# Mutating a minibinder against a cyanobacterial NYN domain

A leucine on one of the target's helices lay at the heart of this site, with nonpolar neighbors beside it and charged side chains around the edges. The target was an NYN domain-containing protein from Cyanobacteriota, and the binder was a helical miniprotein of 73 residues.

Target sequence: MSGLIPKPQRSHQLPDSGSLVPEESSEKLSEKLSEKPWSESFSPEVTTPAFYKASQPQADQERVVVLVDGSNLFYAASILNIGIDYAKLLQVLVRGRRLVRAYFYTGVDRSNEKQQGFLLWMSRNGYRVISKELIQFPDGSRKANLDVEMAIDMLLLARCCDTIVLLSGDGDLAYAVNSVTYKGIRVEVVSLQSMTSDSLINVSDLYIDLGTIKDQVQRSDDHREQPSTWLHRTSS

Starting binder: RRRRPPLSPEQEEEKEAFKPRFAKAFKELLSGDPDDPEVEEILGNFRGYARPFKLQFFGSVEEVVRFIAEALQ

Computed backbone of the complex, before any changes:
């Protein structure tokens, strides 16, 4: 699973497998296509329209951008007492839609080698990591606030997608969410209910309590493992 | 977050003069090839501009977003 979610490809161009098709018989191909009745040759069983999902593969697929507030998710996982499988998480958030880009926002401590290894893995497994060094505050805590960066990215990326999936509970993001929904972008908010501002829920098109999907996103190895040692918390 | 005192007239003028720079850069980002490898560099530059800009001219993420949304109209 983790290896099945490559980094998002460019949204517009390419998935054009037609460039691999040799042209050698395009004339003959079109001649044959114009002569064959498509219905009687292939599907004797279905003559009535049982089409429930006339799936056009790429043109109609919903385009999704995922933004993950690493601090929020880390703290939520601690409350749920699970370790997150970040490949499963991405699959659950995207769920059969077209992933344009996924971002993971986190504060970093450059001396934390386990964190650096984790973030390298993330960047190789479908996430673009946006990081900022932690700043020590007068109360002794060390934090990095990336809410401005998340809001800016929402506004910029809204033109490249149909849906933004925001994994965060920060009410400071509510205005950005409201702004992109006015432009016709669907916003899904995912976060642990106890950590999610009402103002954010109220402007979202869909809210999912992270607790309800914990079994789908937890690691198959013991959920009591130490995800906390690899990510910085906005603590206490 | 606490609301800062209102901006001075000079700061308001500086804020408004900065708005076209953001609008131009956004339009160039979105009119280019979105699969261009430079997209992440451009996004990173905007993130760098937005954080200092918030501290200088705005008291909240909402004010930054409102300013940018107006610039993109």
């Amino acid at each position: 699973m983790s290896g099945l979610i490559p980094k998002p490809q460019r949204s517009h161009q390419l998935p054009d497998s037609g460039s691999l098709v040799p042209e050698e018989s395009s004339e003959k191909l079109s001649e044959k296509l114009s002569e064959k009745p498509w219905s009687e040759s292939f599907s004797p069983e279905v003559t009535t329209p049982a089409f429930y999902k006339a799936s056009q593969p790429q043109a109609d697929q919903e385009r999704v951008v995922v933004l993950v507030d690493g601090s929020n998710l880390f703290y939520a996982a601690s409350i749920l007492n699970i370790g997150i499988d970040y490949a499963k998480l991405l699959q659950v958030l995207v769920r059969g839609r077209r992933l344009v880009r996924a971002y993971f926002y986190t504060g970093v401590d450059r001396s934390n080698e386990k964190q650096q290894g984790f973030l390298l893995w993330m960047s190789r497994n479908g996430y673009r990591v946006i990081s900022k060094e932690l700043i020590q505050f007068p109360d002794g805590s060390r934090k990095a606030n990336l809410d401005v960066e998340m809001a800016i990215d929402m506004l910029l990326l809204a033109r490249c997608c149909d849906t933004i999936v925001l994994l965060s509970g920060d009410g400071d993001l509510a205005y950005a969410v409201n702004s992109v929904t006015y432009k016709g972008i669907r916003v899904e908010v995912v976060s642990l209910q106890s950590m999610t501002s009402d103002s954010l829920i109220n402007v979202s098109d869909l809210y999912i309590d992270l607790g309800t999907i914990k079994d789908q996103v937890q690691r198959s190895d013991d959920h009591r493992e130490q995800p906390s040692t690899w990510l910085h918390r906005t603590s206490s | 977050r606490r609301r800062r005192p209102p901006l001075s007239p000079e700061q308001e003028e500086e804020k408004e003069a900065f708005k076209p720079r953001f609008a131009k850069a956004f339009k160039e980002l979105l009119s280019g090839d979105p699969d261009d490898p430079e997209v992440e560099e451009i996004l990173g530059n905007f993130r760098g501009y937005a954080r200092p800009f918030k501290l200088q001219f705005f008291g909240s993420v909402e004010e930054v977003v409102r300013f940018i949304a107006e610039a993109l109209q």

All structures and outcomes here came from computational prediction, and none was measured in a laboratory. Each round mutated the best design so far, called the baseline, and was compared with it.

## Round 1: V64->L

Binder V64, in helix 3, only grazed target I152. Its replacement was predicted to be highly advantageous and became the baseline. L64 packed against target V148, and the binder shifted its position. The longer side chain probably reached nonpolar surface that valine could not.

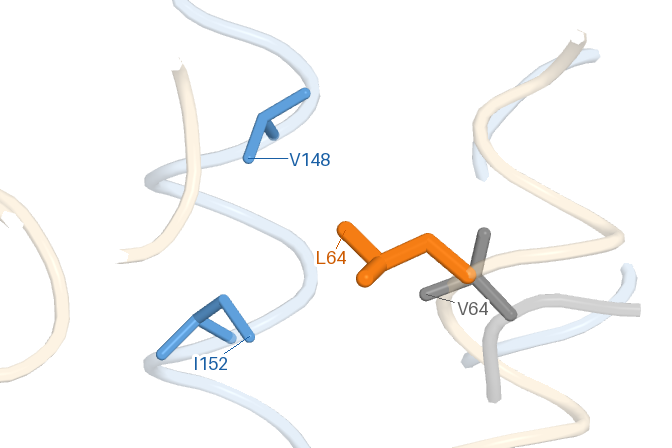
V64->L near target V148 and I152, with the old side chain in gray, the new one in orange and target residues in blue. In every panel, a dashed line is a polar contact in that particular model; the text follows the consensus of the predictions, so the two can differ.

## Round 2: F22->Q, L29->Y and D35->V

In binder helix 1, F22 rested on target I152 and L29 on target L156, while the loop residue D35 brushed target V100 and R101. The variant was expected to be a much weaker binder and was discarded. No reliable placement on the target emerged. Trading a phenyl ring for a polar amide may have cost hydrophobic packing, but the mutations could not be separated.

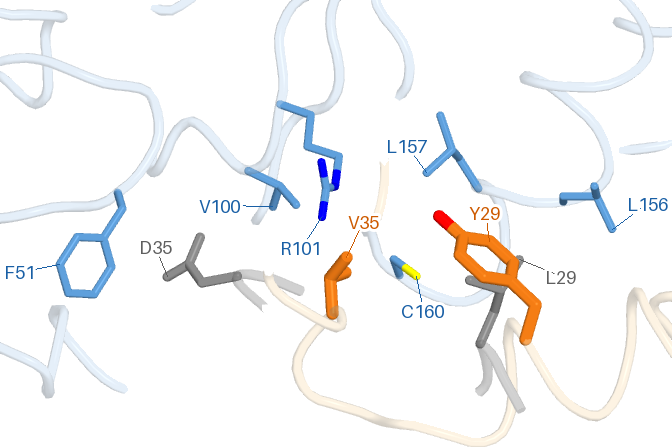
D35->V and L29->Y, overlaid on the earlier pose, near target V100, R101, L156 and L157.

## Round 3: A50->R, E62->L and R66->I

Binder A50, in helix 2, lay against target I152, and E62 and R66 of helix 3 leaned on target Y175. Changing them was predicted to be severely damaging, so the baseline stood. The model could not position this variant with confidence. A long, charged arginine may have fitted poorly where alanine had met nonpolar surface.

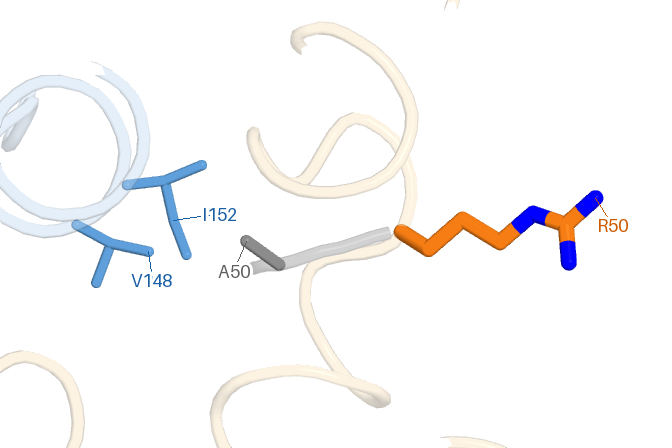
A50->R, overlaid on the earlier pose, beside target V148 and I152.

## Round 4: L72->R

Near the end of helix 3, binder L72 made only glancing contact with target L155 and K183. The mutation was predicted to be tolerated, with no real gain, and was not kept. R72 sat near the like charges of target R159 and K183. As the pose moved, binder F22 gained packing on target L155 and L156, which may have offset any repulsion.

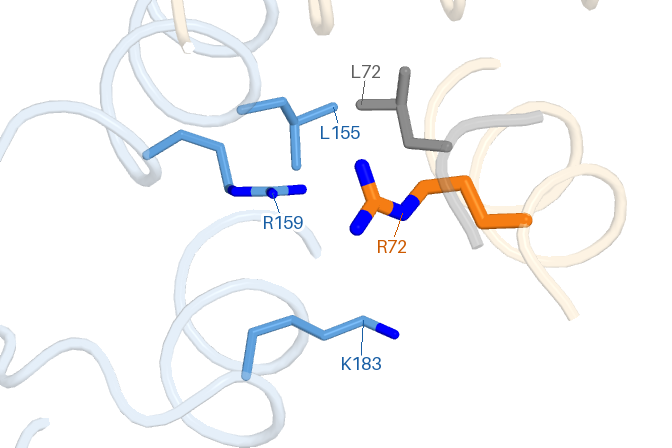
L72->R with target L155, R159 and K183.

## Round 5: F26->A and L29->Y

Binder F26 covered target L156 and R159, and L29 also met L156. The pair of mutations was expected to leave binding about the same, and the baseline was retained. A26 scarcely reached L156 and Y29 had no stable contact, but binder L30 gained a backbone hydrogen bond to target R159 in a shifted pose. This part of helix 1 seemed adaptable, and tyrosine at 29 was not necessarily the culprit in round 2.

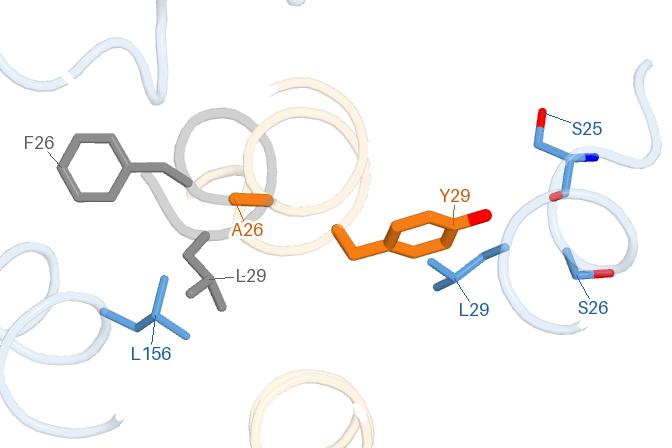
L29->Y and F26->A near target L156, with the old binder overlaid on the new pose.

## Round 6: P34->S, E62->K and A69->G

The backbone of binder P34, in a loop, hydrogen-bonded to target R101. In helix 3, E62 lay on target Y175 and A69 skimmed target S179. Predictions marked the set as very damaging, and it was dropped. K62 still met Y175, but neither S34 nor G69 held a steady contact. Removing proline and adding glycine may have loosened the loop and the helix, respectively.

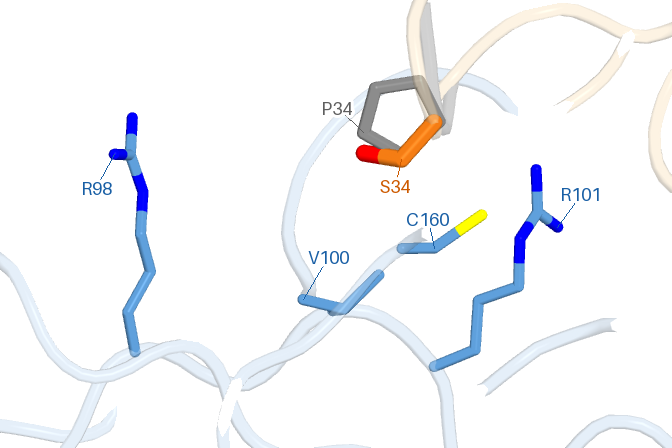
P34->S near target V100, R101 and C160.

## Round 7: R51->Q and V61->H

Binder R51, in helix 2, formed salt bridges with target D147 and E149, hydrogen-bonded to the N145 backbone and packed on V148, though close to the positive K132. Binder V61, in helix 3, rested on D147. A far weaker binder was expected, and the baseline remained. Q51 made only faint contacts, while H61 packed on V148 and hydrogen-bonded to target D172. The lost salt bridges, a poorly fitting histidine ring, or both could have been responsible.

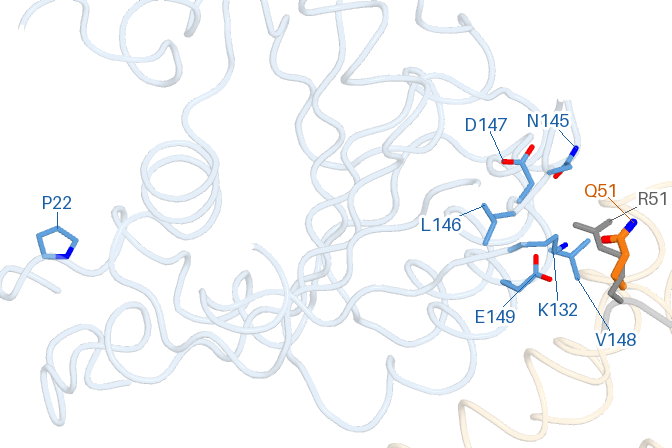
R51->Q with target K132, N145, D147, V148 and E149.

## Round 8: F26->Y and I68->D

Binder F26 lay across target L156 and R159, and I68, in helix 3, across target I152 and L155. These mutations were predicted to be strongly damaging and were set aside. Y26 kept its packing and added a hydrogen bond to R159. D68 formed a salt bridge with target K183 but lost I152. The new polar contacts probably could not repay the cost of holding a carboxylate against nonpolar L155.

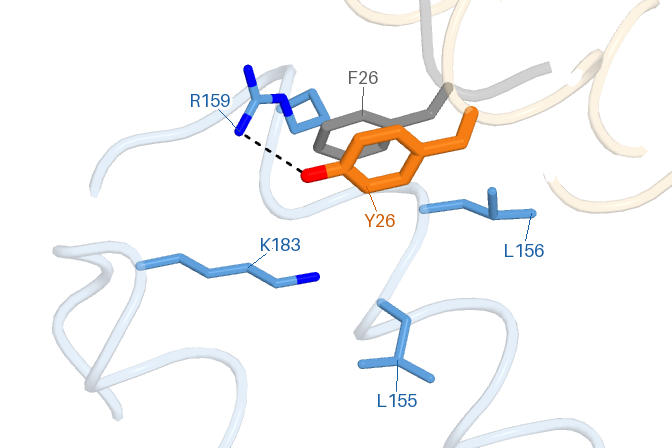
F26->Y with target L155, L156, R159 and K183.

## Round 9: V61->M and L72->M

Binder V61 touched target D147, and L72 just reached target L155 and K183. The combination was predicted to be advantageous and became the baseline. M61 spread over target D147, V148, A151, D172 and Y175, while M72 settled on L155. Flexible methionines plausibly followed the surface more closely, although neither was tested alone. The pose shifted, and binder R51 lost its salt bridge to target E149.

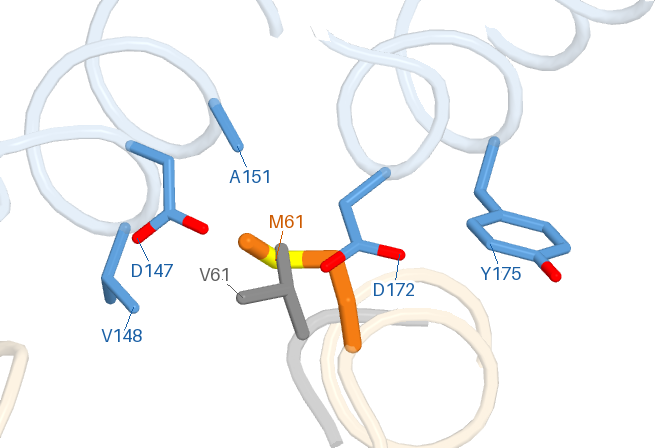
V61->M among target D147, V148, A151, D172 and Y175.

## Round 10: F46->L and R47->K

In helix 2, binder F46 packed on target L156. Its neighbor R47 lay along target I130, E149 and D153, forming a salt bridge with D153. The result was expected to be a much weaker binder and was not adopted. L46 had no lasting contact, and K47 kept the salt bridge but exchanged I130 for I152. Binder P34, V39 and E40 also lost interactions with target R101, suggesting that the smaller side chains had changed how helix 2 was seated.

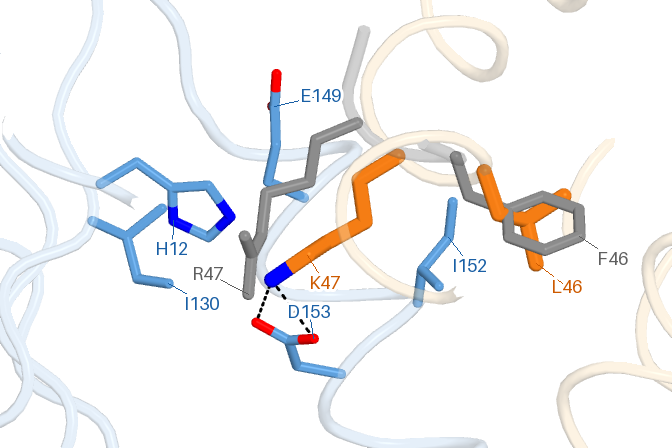
R47->K and F46->L near target I130, E149, I152 and D153, with the old binder overlaid on the new pose.

## Round 11: L29->I, L30->Q and R51->A

Binder L29 packed on target L156 and L30 on target R159, while R51 by now only brushed target K132, N145, V148 and E149. This variant was expected to be a stronger binder, and all three mutations were carried forward. Q30 still met R159, I29 and A51 touched the target lightly, and binder F26 regained L156. The contacts offered no clear explanation, though removing a largely idle arginine near K132 may have helped.

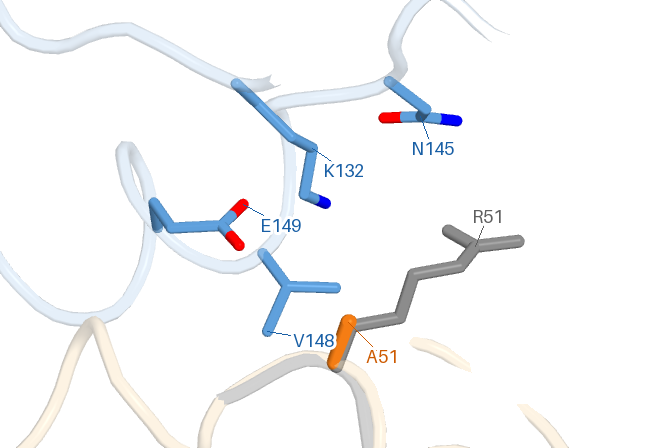
R51->A near target K132, N145, V148 and E149.

## Round 12: P6->G, A50->L and A69->E

Binder P6, in the N-terminal loop, had no steady contact. A50 now sat on target V148 and E149, and A69 grazed target S179. The changes were predicted to be heavily damaging, leaving the baseline in place. G6 stayed unengaged, L50 packed on target V148 and I152, and E69 hydrogen-bonded to S179, but binder M72 lost target L155. As in round 3, position 50 may have had little room for a larger residue.

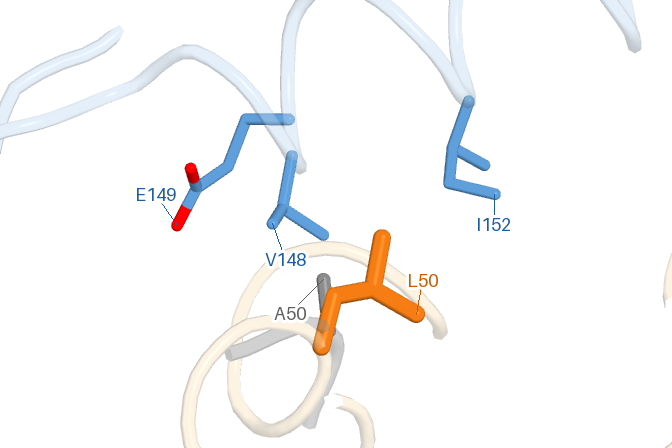
A50->L with target V148, E149 and I152.

## Round 13: Q30->M, E40->Q and R47->K

Binder Q30 rested on target R159, and R47 spanned target I130, E149 and D153. Binder E40, in helix 2, formed salt bridges with target R101 and R128 and a hydrogen bond with Y103. Binding was expected to be far weaker, and the variant was rejected. M30 kept R159, Q40 retained only a hydrogen bond to R128, and K47 again lost I130. Neutralizing the acid between two arginines was a likely contributor.

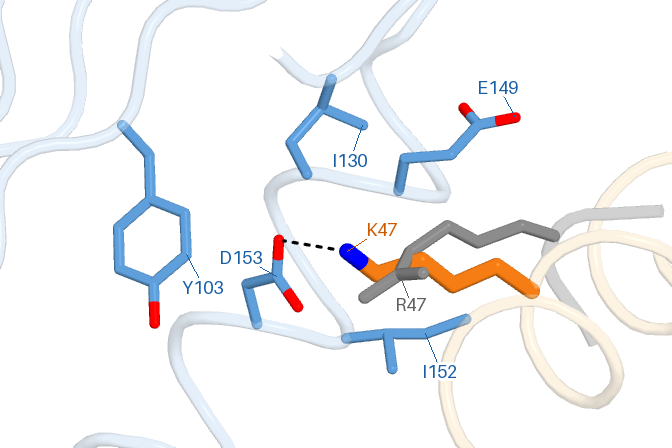
R47->K with target Y103, I130, E149, I152 and D153.

## Round 14: P34->L and R47->K

Binder P34 packed on target V100 and C160 and held its backbone hydrogen bond to R101, while R47 lay on target I130, E149 and D153. A very damaging effect was predicted, so neither mutation was kept. L34 lost V100 but preserved its other contacts. K47 kept the D153 salt bridge and once more missed I130. This recurring loss suggested that arginine's reach and flat guanidinium group mattered beyond charge, though lysine was never tested alone.

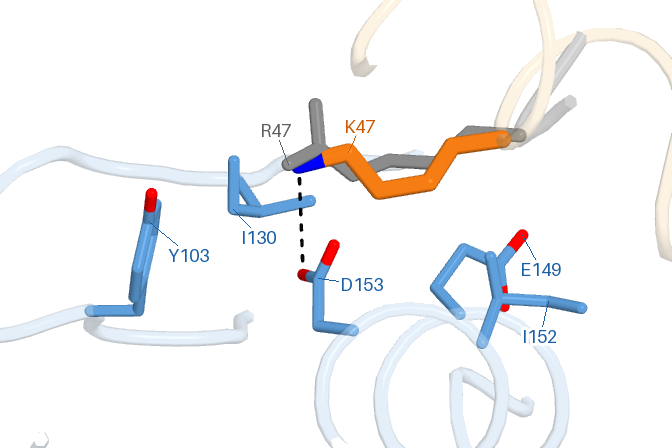
R47->K near target I130, E149, I152 and D153.

## Round 15: V39->L, E40->Y and R47->E

In helix 2, binder V39 packed on target R101, E40 paired with target R101 and R128, and R47 with target D153. The mutant was expected to be a much weaker binder, and the baseline was unchanged. No trustworthy pose was found. Removing the acid at 40 and reversing the charge at 47 presumably undid the electrostatic match at both places.

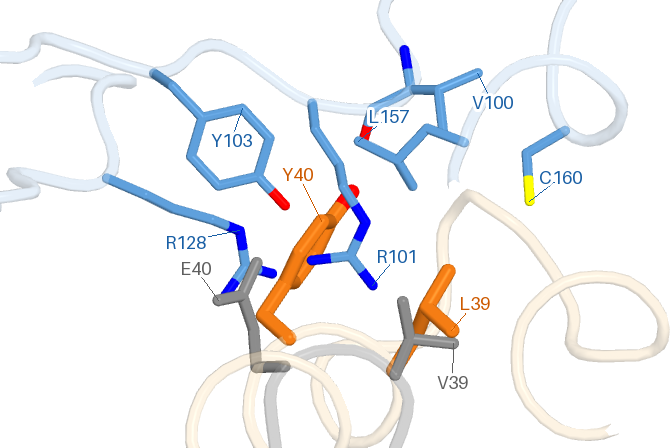
E40->Y and V39->L, overlaid on the earlier pose, near target R101, Y103 and R128.

## The best design

The round 11 variant was best overall, carrying L29->I, L30->Q, R51->A, V61->M, V64->L and L72->M. Its interface was modelled with confidence, and it was expected to be a far stronger binder than the starting design.

Final binder: RRRRPPLSPEQEEEKEAFKPRFAKAFKEIQSGDPDDPEVEEILGNFRGYAAPFKLQFFGSMEELVRFIAEAMQ

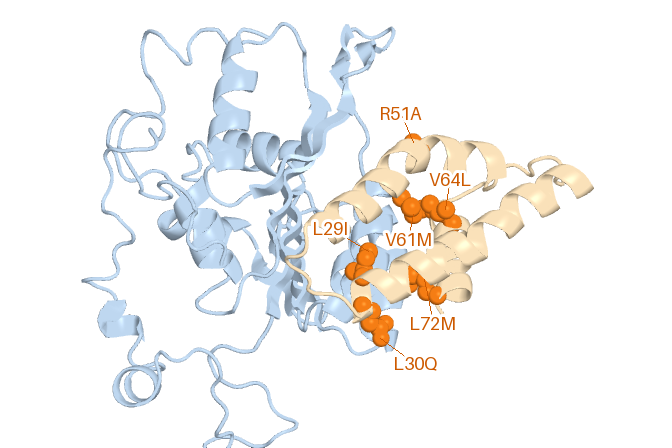
The final complex, with the target in pale blue, the binder in pale orange and side chains that differ from the start as orange spheres.

## What the predictions favored

The predictions favored nonpolar side chains along the target's V148, I152, L155, L156 and Y175 surface. Binder L43 and F46 covered L156, while M61, V65, I68 and M72 formed the contact face of helix 3. Leucine at 64 gave the only gain traced to a single mutation, although its V148 contact did not persist in the final model.

Around that patch, they favored binder E40 against target R101 and R128, binder R47 reaching both target D153 and I130, proline at 34 and a small residue at 50. Binder positions 26, 29 and 51 were more forgiving in some combinations.

The changes to avoid, all inferred from combined mutations, were losing the acid at 40, replacing R47 even with lysine, enlarging A50 and putting a charge at 68. New hydrogen bonds or salt bridges did not by themselves ensure stronger predicted binding.